# A minibinder at the helix and strand edge of an AsnC-family regulator

The target was an AsnC-family transcriptional regulator from Archaeoglobales, or possibly one domain of it, and the binder was a miniprotein of 66 residues.

Target sequence: MDFDLRTPIVKLDKTRKAILREKIADPSITTRKLSEVLKEKYDISLSHARVAEIIKEMKEQEIFRETVIPNENYFIFAFMEMSFNNENFAEHWRRTYEYLISSPNVVLFFTTDGIMRWKTLMVFRSFQEVSRWVHHFLKEYGVLIQDLDLQIIYRILKFRFDESLLDDVISESSDTM

Starting binder: GREERIRKAYQLVSDIKDDLNGDDDPKNAGLKAEVSSSYIPEEDTLVFVLKLPSGIKITVYYYVEN

Co-folded model of the target and the binder:
Amino acid sequence: MDFDLRTPIVKLDKTRKAILREKIADPSITTRKLSEVLKEKYDISLSHARVAEIIKEMKEQEIFRETVIPNENYFIFAFMEMSFNNENFAEHWRRTYEYLISSPNVVLFFTTDGIMRWKTLMVFRSFQEVSRWVHHFLKEYGVLIQDLDLQIIYRILKFRFDESLLDDVISESSDTM
Amino acid sequence: GREERIRKAYQLVSDIKDDLNGDDDPKNAGLKAEVSSSYIPEEDTLVFVLKLPSGIKITVYYYVEN
Repeated sequence: MDFDLRTPIVKLDKTRKAILREKIADPSITTRKLSEVLKEKYDISLSHARVAEIIKEMKEQEIFRETVIPNENYFIFAFMEMSFNNENFAEHWRRTYEYLISSPNVVLFFTTDGIMRWKTLMVFRSFQEVSRWVHHFLKEYGVLIQDLDLQIIYRILKFRFDESLLDDVISESSDTM
Repeated sequence: GREERIRKAYQLVSDIKDDLNGDDDPKNAGLKAEVSSSYIPEEDTLVFVLKLPSGIKITVYYYVEN
């Protein structure tokens, strides 16, 4: 049985996969309740103290991150995509990249295979903030930019991970390492 | 409703244009924007194109819900 080598989650042991699944499903789950669930659903016997230690280790290893995601209905979201002025790309891309990484208005910043374009999911508190952000960005970094496409998002329909993503991989042996 | 979404779309683009055109620093003269609009019936979407003298093109898409 051969797994896709770009699927690093299979390298975690069964216990850590089960803990991750349950933390995705219920981020506020107590270690006592999680200890009970591990025994009941996964046949894993651990004290709640040992579960707490494992969670601490997983967080230190950055296996998962904990944050609060505000309700998306209180914000304006936009999808932004940009293409570059080829003449100016080499000189200006790094400082523009660093700005986008640090901007509080950028929720996701990514590229895809194929034609090189930078893509961002943006969040704003008002339409006036959209305008000010665009002005500032083009003022400071417009030399890099050829096209800037801005799609105002009508509605966010899903903004979460689903714990069922892990269902088929939890029982798989960690010994494949 | 639809009418309110259309007003918000025009206001957003007006704000963008006014911020760009209101920058009085001579180094930013290339940010002055000319705006055109169109409508895509199949997508129920307003499309605004802002063309800057610097060559930059900004395209804003705004769904207006029928």

The site comprised a target helix, which presented Phe127, Ser131, His135 and Leu138, and a target strand running from Gln146 to Ile152. The binder's first helix and the loop after it lay against the target helix, while its third strand paired with the target strand through backbone hydrogen bonds. All target residues discussed here are numbered above 100; lower numbers belong to the binder.

Every structure and every verdict on binding was computed, and none was tested by experiment. Each variant was made from, and compared with, the best design up to that point, called the parent.

## The surface around target Phe127

The first variant combined Tyr62Trp and Tyr63Phe in the binder's third strand, where Tyr62 rested against target Phe127 and Ile152, and Tyr63 against Tyr154. When modelled, the pair appeared to leave binding essentially unaffected. Both new rings kept the same partners, which suggested that neither tyrosine hydroxyl was essential. The starting design remained the parent.

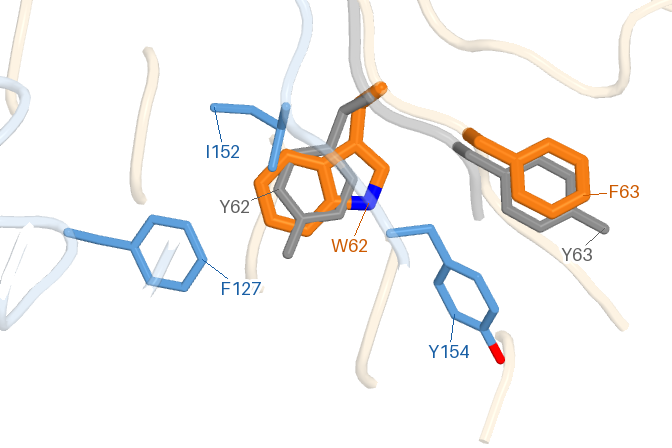
Tyr62Trp and Tyr63Phe beside target Phe127, Ile152 and Tyr154, with old side chains in gray, new ones in orange and target residues in blue. Here and below, any dashes link polar atoms that lie close in one sampled model; a bond that most other predictions lack is treated as absent in the text.

Leu12Tyr altered a residue of the binder helix that nestled among target Phe127, Val130 and Ile152. The resulting complex was predicted to be looser than the parent's. Tyr12 touched only Phe127, binder Tyr62 lost that ring, and Asp15 lost its backbone hydrogen bond to Ser131, although Asp19 gained contacts along the target helix. The long, flat, polar-tipped tyrosine probably fitted this hydrophobic patch less well than the branched leucine, which was retained.

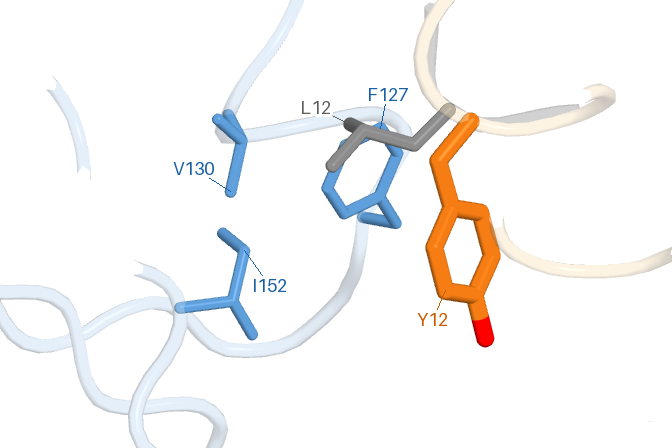
Leu12Tyr with target Phe127, Val130 and Ile152.

## Along the target helix

Asn28Glu changed a binder loop residue that only grazed target Lys139. In predicted binding, the variant was impaired, and it was set aside. Glu28 formed a salt bridge with Lys139, but binder Leu31 came away from Leu138. An exposed ion pair must compete with water, and this one may not have repaid the lost hydrophobic contact.

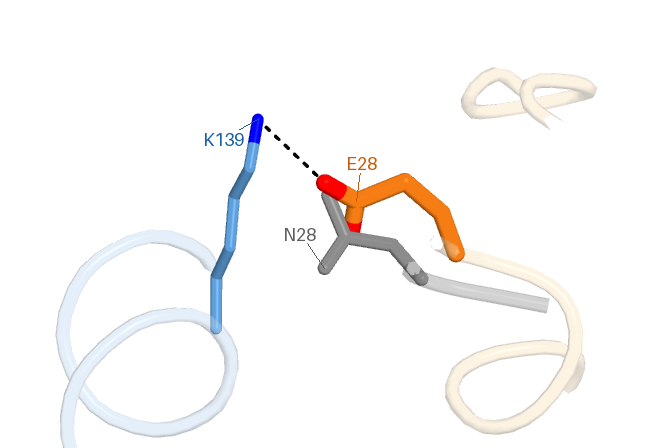
Asn28Glu with target Lys139.

Asp15Tyr replaced a helix residue whose sole link to the target was a backbone hydrogen bond with Ser131. Introduced into this binder, it was a predicted improvement for binding, and the variant became the parent. Tyr15 kept that bond, lay against Phe127 and Gln128, and hydrogen-bonded to Gln128. Elsewhere, binder Asn28 settled against Lys139 and Val60 against Leu150. Tyrosine plausibly suited this spot because it could both cover an aromatic neighbour and engage a polar one, neither of which the short aspartate had done.

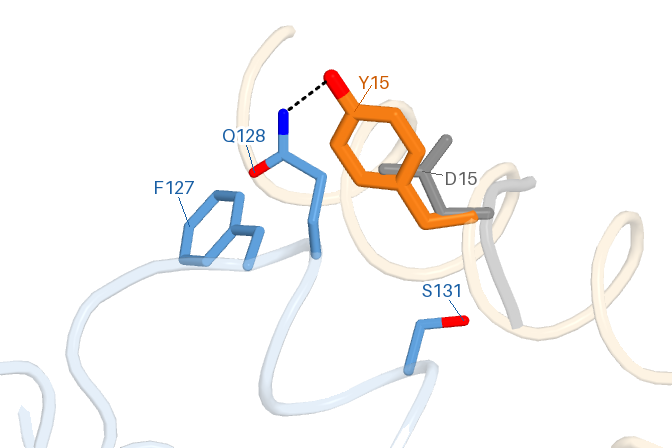
Asp15Tyr with target Phe127, Gln128 and Ser131.

Asp19His and Asp23Tyr were made together. Asp19, in the binder helix, had hydrogen-bonded to target Ser131 and touched His135; Asp23, in the following loop, had lain against His135 and hydrogen-bonded to it. The computed outcome was a strongly destabilized complex. His19 kept the Ser131 bond and touched Ser131, Arg132 and His135, but Tyr23 found no lasting partner, and Ile16 lost its backbone bond to Ser131. Losing the link from Asp23 to His135 was a plausible cause, though the substitutions were not separated. Neither was kept.

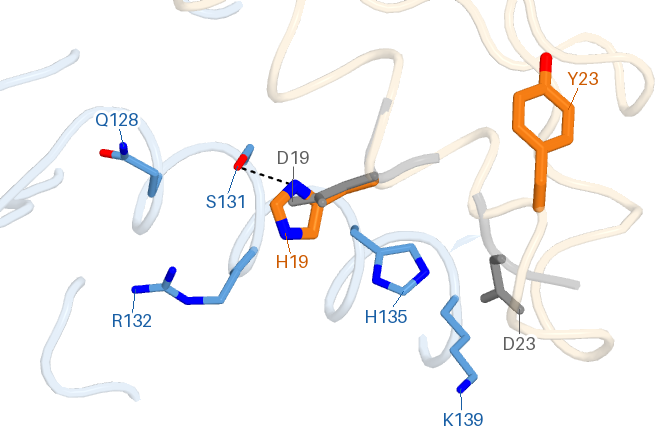
Asp19His and Asp23Tyr with target Gln128, Ser131, Arg132, His135 and Lys139.

The next variant paired Tyr15Asp with Asp23Gly, replacing the ring beside target Phe127 and Gln128 and the carboxylate beside His135. As modelled, it appeared to impair binding severely, and the parent stood. Asp15 held only its backbone bond to Ser131, and Gly23 made no stable contact. Binder Asn28 withdrew from Lys139 and Leu31 from Leu138, while Ile58 gained Leu148. The loss seemed larger than the earlier gain from Tyr15, hinting that Asp23 also mattered, whether through its hydrogen bond or because glycine loosened the loop.

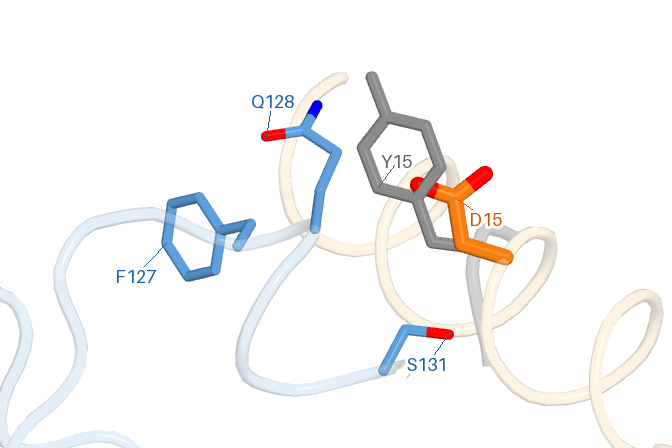
Tyr15Asp with target Phe127, Gln128 and Ser131.

## The binder's sheet and its surroundings

Asp44Lys, in the second strand, and Pro53Lys, in a loop, changed residues that had no persistent contact with the target. The complex bearing both was predicted to be tighter, and this variant became the parent. Neither lysine engaged the target steadily, and binder Ile56 lost touch with Leu138, so the contacts did not explain the gain. Added positive charge or a subtle change in the fold might have contributed, but neither substitution could be credited alone.

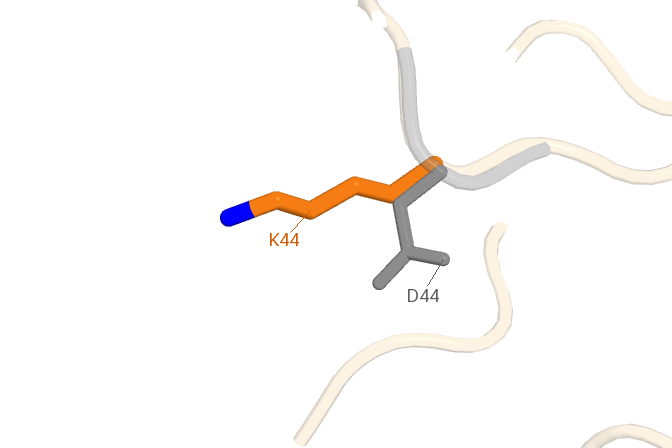
Asp44Lys, with no target residue near enough to be drawn.

Tyr61Leu lay in the third strand, where the tyrosine ring covered target Asp149 and Gln151 and its backbone paired with Leu150 and Ile152. In computed binding, the variant was about unchanged, and it was not adopted. Leucine gave up Asp149 but preserved the Gln151 contact and the strand pairing, which was probably this position's main contribution.

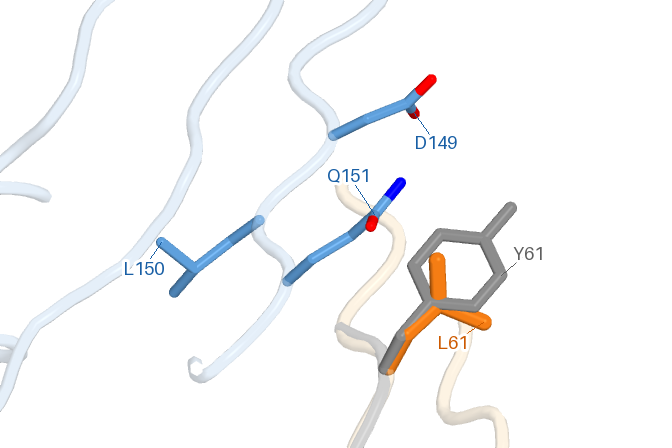
Tyr61Leu with target Asp149, Leu150 and Gln151.

## The flanks, from target Tyr154 to His135

Lys8Gln and Ser37Ala changed a helix residue that leaned on target Phe127 and a first-strand residue with no regular partner on the target. Together they were a neutral change for predicted binding, and the parent was kept. Gln8 still met Phe127 and Ala37 stayed out of contact, so the interaction at position 8 apparently did not require a positive charge.

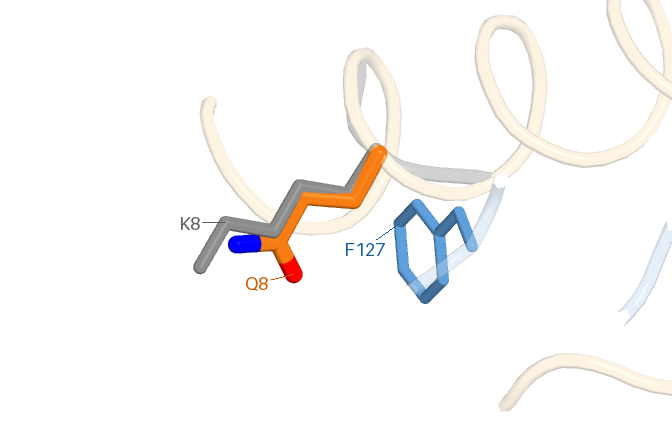
Lys8Gln with target Phe127.

Arg5Glu and Leu20Ala lay toward opposite ends of the binder helix, where Arg5 touched target Tyr154 and Leu20 touched His135. The predicted outcome was a complex of much the same stability, and neither was carried forward. Glu5 no longer held Tyr154, and Ala20 merely brushed His135. Both original contacts therefore seemed to contribute little.

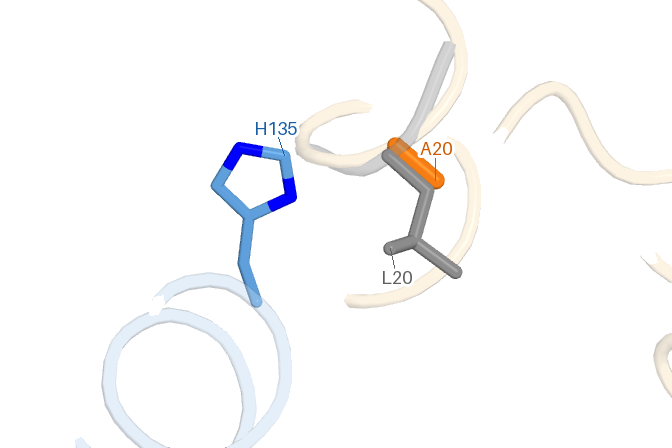
Leu20Ala with target His135.

Glu65Trp placed a large ring near the binder's C terminus, where the parent's glutamate made only glancing contact with target Tyr154. The modelled substitution appeared to have no real effect on binding, and it was not retained. Tryptophan engaged Tyr154 just as faintly, perhaps because the chain end did little to hold it in place.

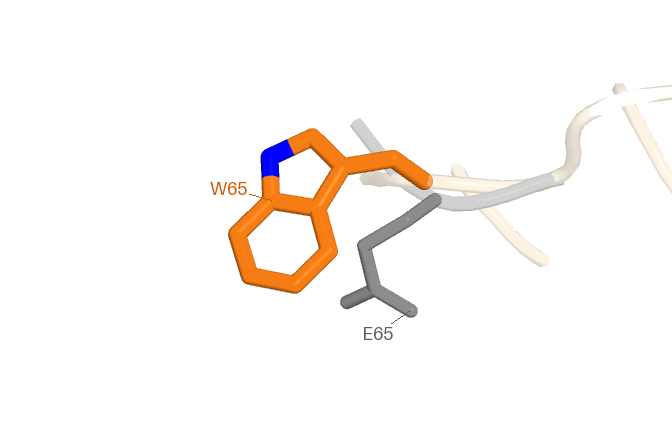
Glu65Trp, with no target residue close enough to appear.

Leu20Arg replaced the helix leucine beside target His135 with a long, charged side chain. This complex was predicted to be far looser than the parent's, and the variant was discarded. Arg20 had no settled contact, Asp19 lost both Ser131 and His135, and the backbone bond of Ile16 moved from Ser131 to His135. A new salt bridge from Asp23 to Lys139 and renewed contact between Ile56 and Leu138 did not compensate. Since alanine had been tolerated here, the likely trouble was that arginine shifted the helix along the target, rather than that leucine was missed.

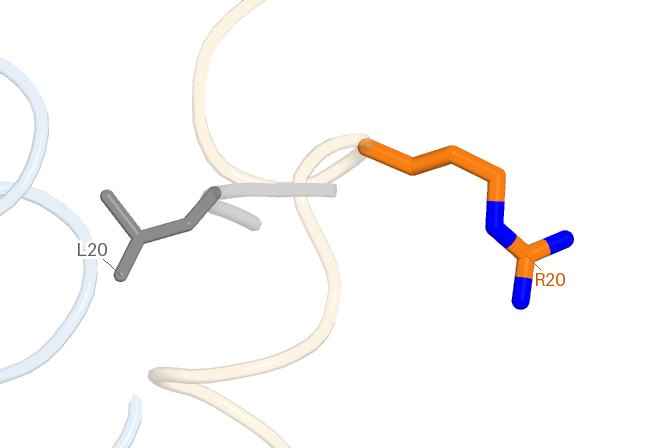
Leu20Arg, with the parent binder superimposed on the new pose and no target residue near enough to be drawn.

Lys8Trp and Asp19Leu put hydrophobic side chains where lysine had met target Phe127 and where aspartate had bonded to Ser131 and touched His135. Predicted binding was roughly unchanged, and the parent stayed. Trp8 lay against Phe127, and Leu19 against Ser131, Arg132 and His135, but the hydrogen bonds to Ser131 from binder positions 15, 16 and 19 disappeared. Added nonpolar contact may have offset the polar losses.

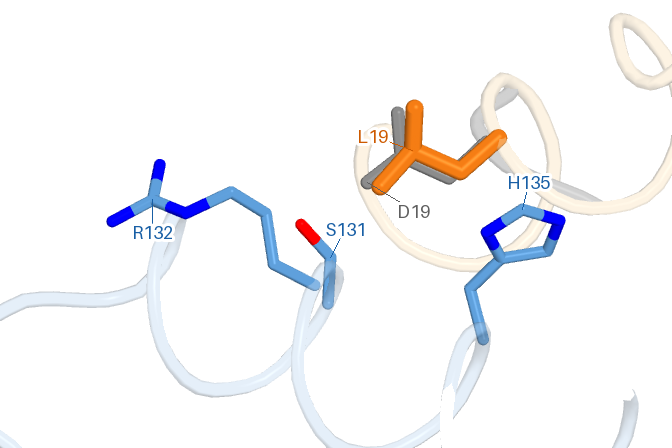
Asp19Leu with target Ser131, Arg132 and His135.

## The paired strands and their ends

Thr59Ala and Tyr63Lys both fell in the third strand, where the backbone of Thr59 paired with target Leu148 and Leu150, and Tyr63 rested on Tyr154. Introduced together, they were neutral for computed binding and were not adopted. Ala59 maintained the pairing, Lys63 still reached Tyr154, and binder Asn66 joined it there. Neither original side chain seemed to be specifically required.

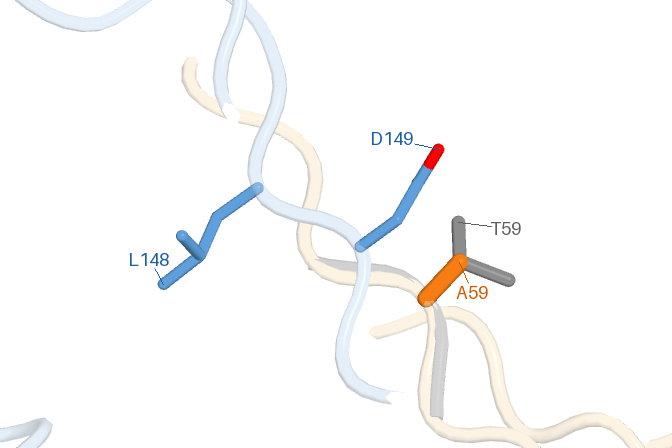
Thr59Ala with target Leu148 and Asp149.

Ile58Lys changed a residue of the same strand whose side chain sat against target Leu138. The predicted outcome was a large destabilization of the complex, and isoleucine was kept. Lys58 touched Val134 instead, while binder Ile56 picked up Leu138 and Lys57 picked up Asp147. The likeliest explanation was the cost of placing a charged amine among hydrophobic side chains with no salt bridge to offset it.

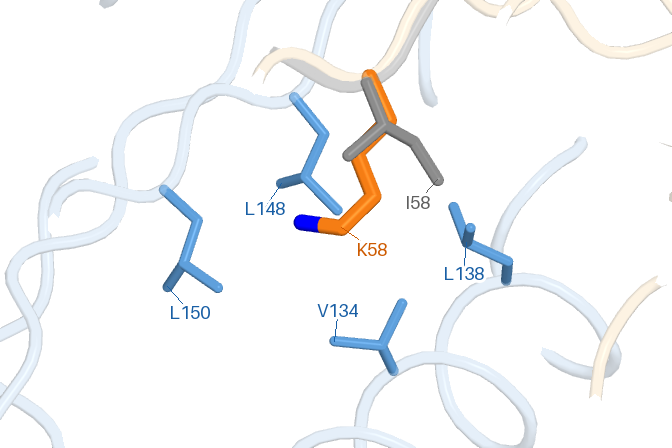
Ile58Lys with target Val134, Leu138, Leu148 and Leu150.

Gly55Asn and Thr59Ser altered a third-strand glycine that skimmed target Gln146 and the threonine paired with Leu148 and Leu150. In the model, they appeared to leave binding much as it was, and the parent was retained. Asn55 remained marginal to Gln146 and Ser59 kept the backbone bonds, although Tyr61 slipped off Asp149. As with alanine, the result suggested that position 59 acted chiefly through its main chain.

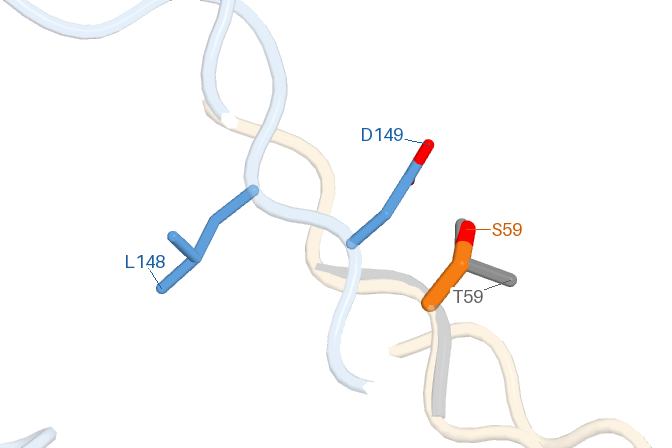
Thr59Ser with target Leu148 and Asp149.

Arg5Lys and Glu65Arg changed the helix residue that lay against target Tyr154 and the tail residue that lightly touched it. The complex bearing them was predicted to differ little from the parent's, and they were not kept. Lys5 preserved its contact and Arg65 remained peripheral, consistent with the tolerance already seen at both positions.

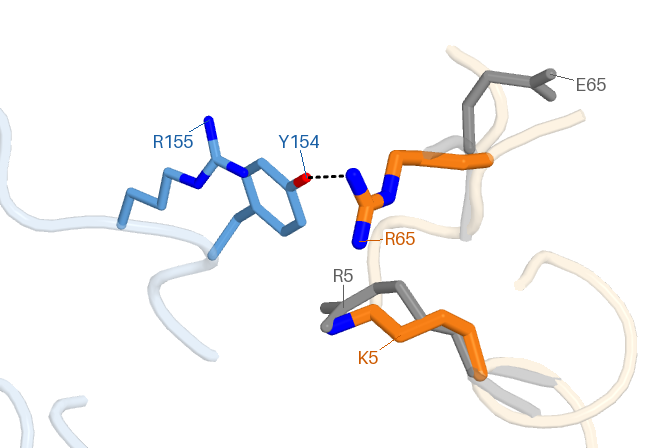
Arg5Lys and Glu65Arg with target Tyr154 and Arg155.

## The interface as a whole

The best design carried Asp15Tyr, Asp44Lys and Pro53Lys. It was predicted to bind far better than the starting design, and its interface was modelled with confidence.

Final binder: GREERIRKAYQLVSYIKDDLNGDDDPKNAGLKAEVSSSYIPEEKTLVFVLKLKSGIKITVYYYVEN

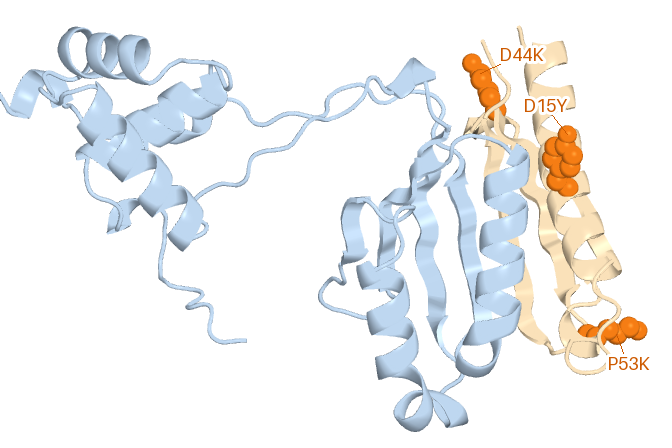
The final complex, with the target in pale blue, the binder in pale orange and the side chains that differ from the start as orange spheres.

The predictions favored a binder that paired with the target strand through the backbone of residues 57, 59 and 61 while covering the neighbouring hydrophobic surface. Aliphatic side chains were preferred at binder position 12, against Phe127, Val130 and Ile152, and at position 58, against Leu138. Tyrosine was favored at position 15, where it met both Phe127 and Gln128. Aspartate at position 23, bonded to His135, and lysines at positions 44 and 53 also appeared desirable, although that evidence came only from double substitutions.

Binder positions 5, 8, 59, 61, 62, 63 and 65 accepted the replacements tried, without predicted gain. The models disfavored a tyrosine at position 12, a lysine in the hydrophobic setting of position 58, an arginine at position 20 and a glutamate at position 28. New salt bridges to target Lys139 arose only in variants predicted to bind less well, so preserving the hydrophobic fit and the alignment of the helices appeared to matter more than adding an ion pair there.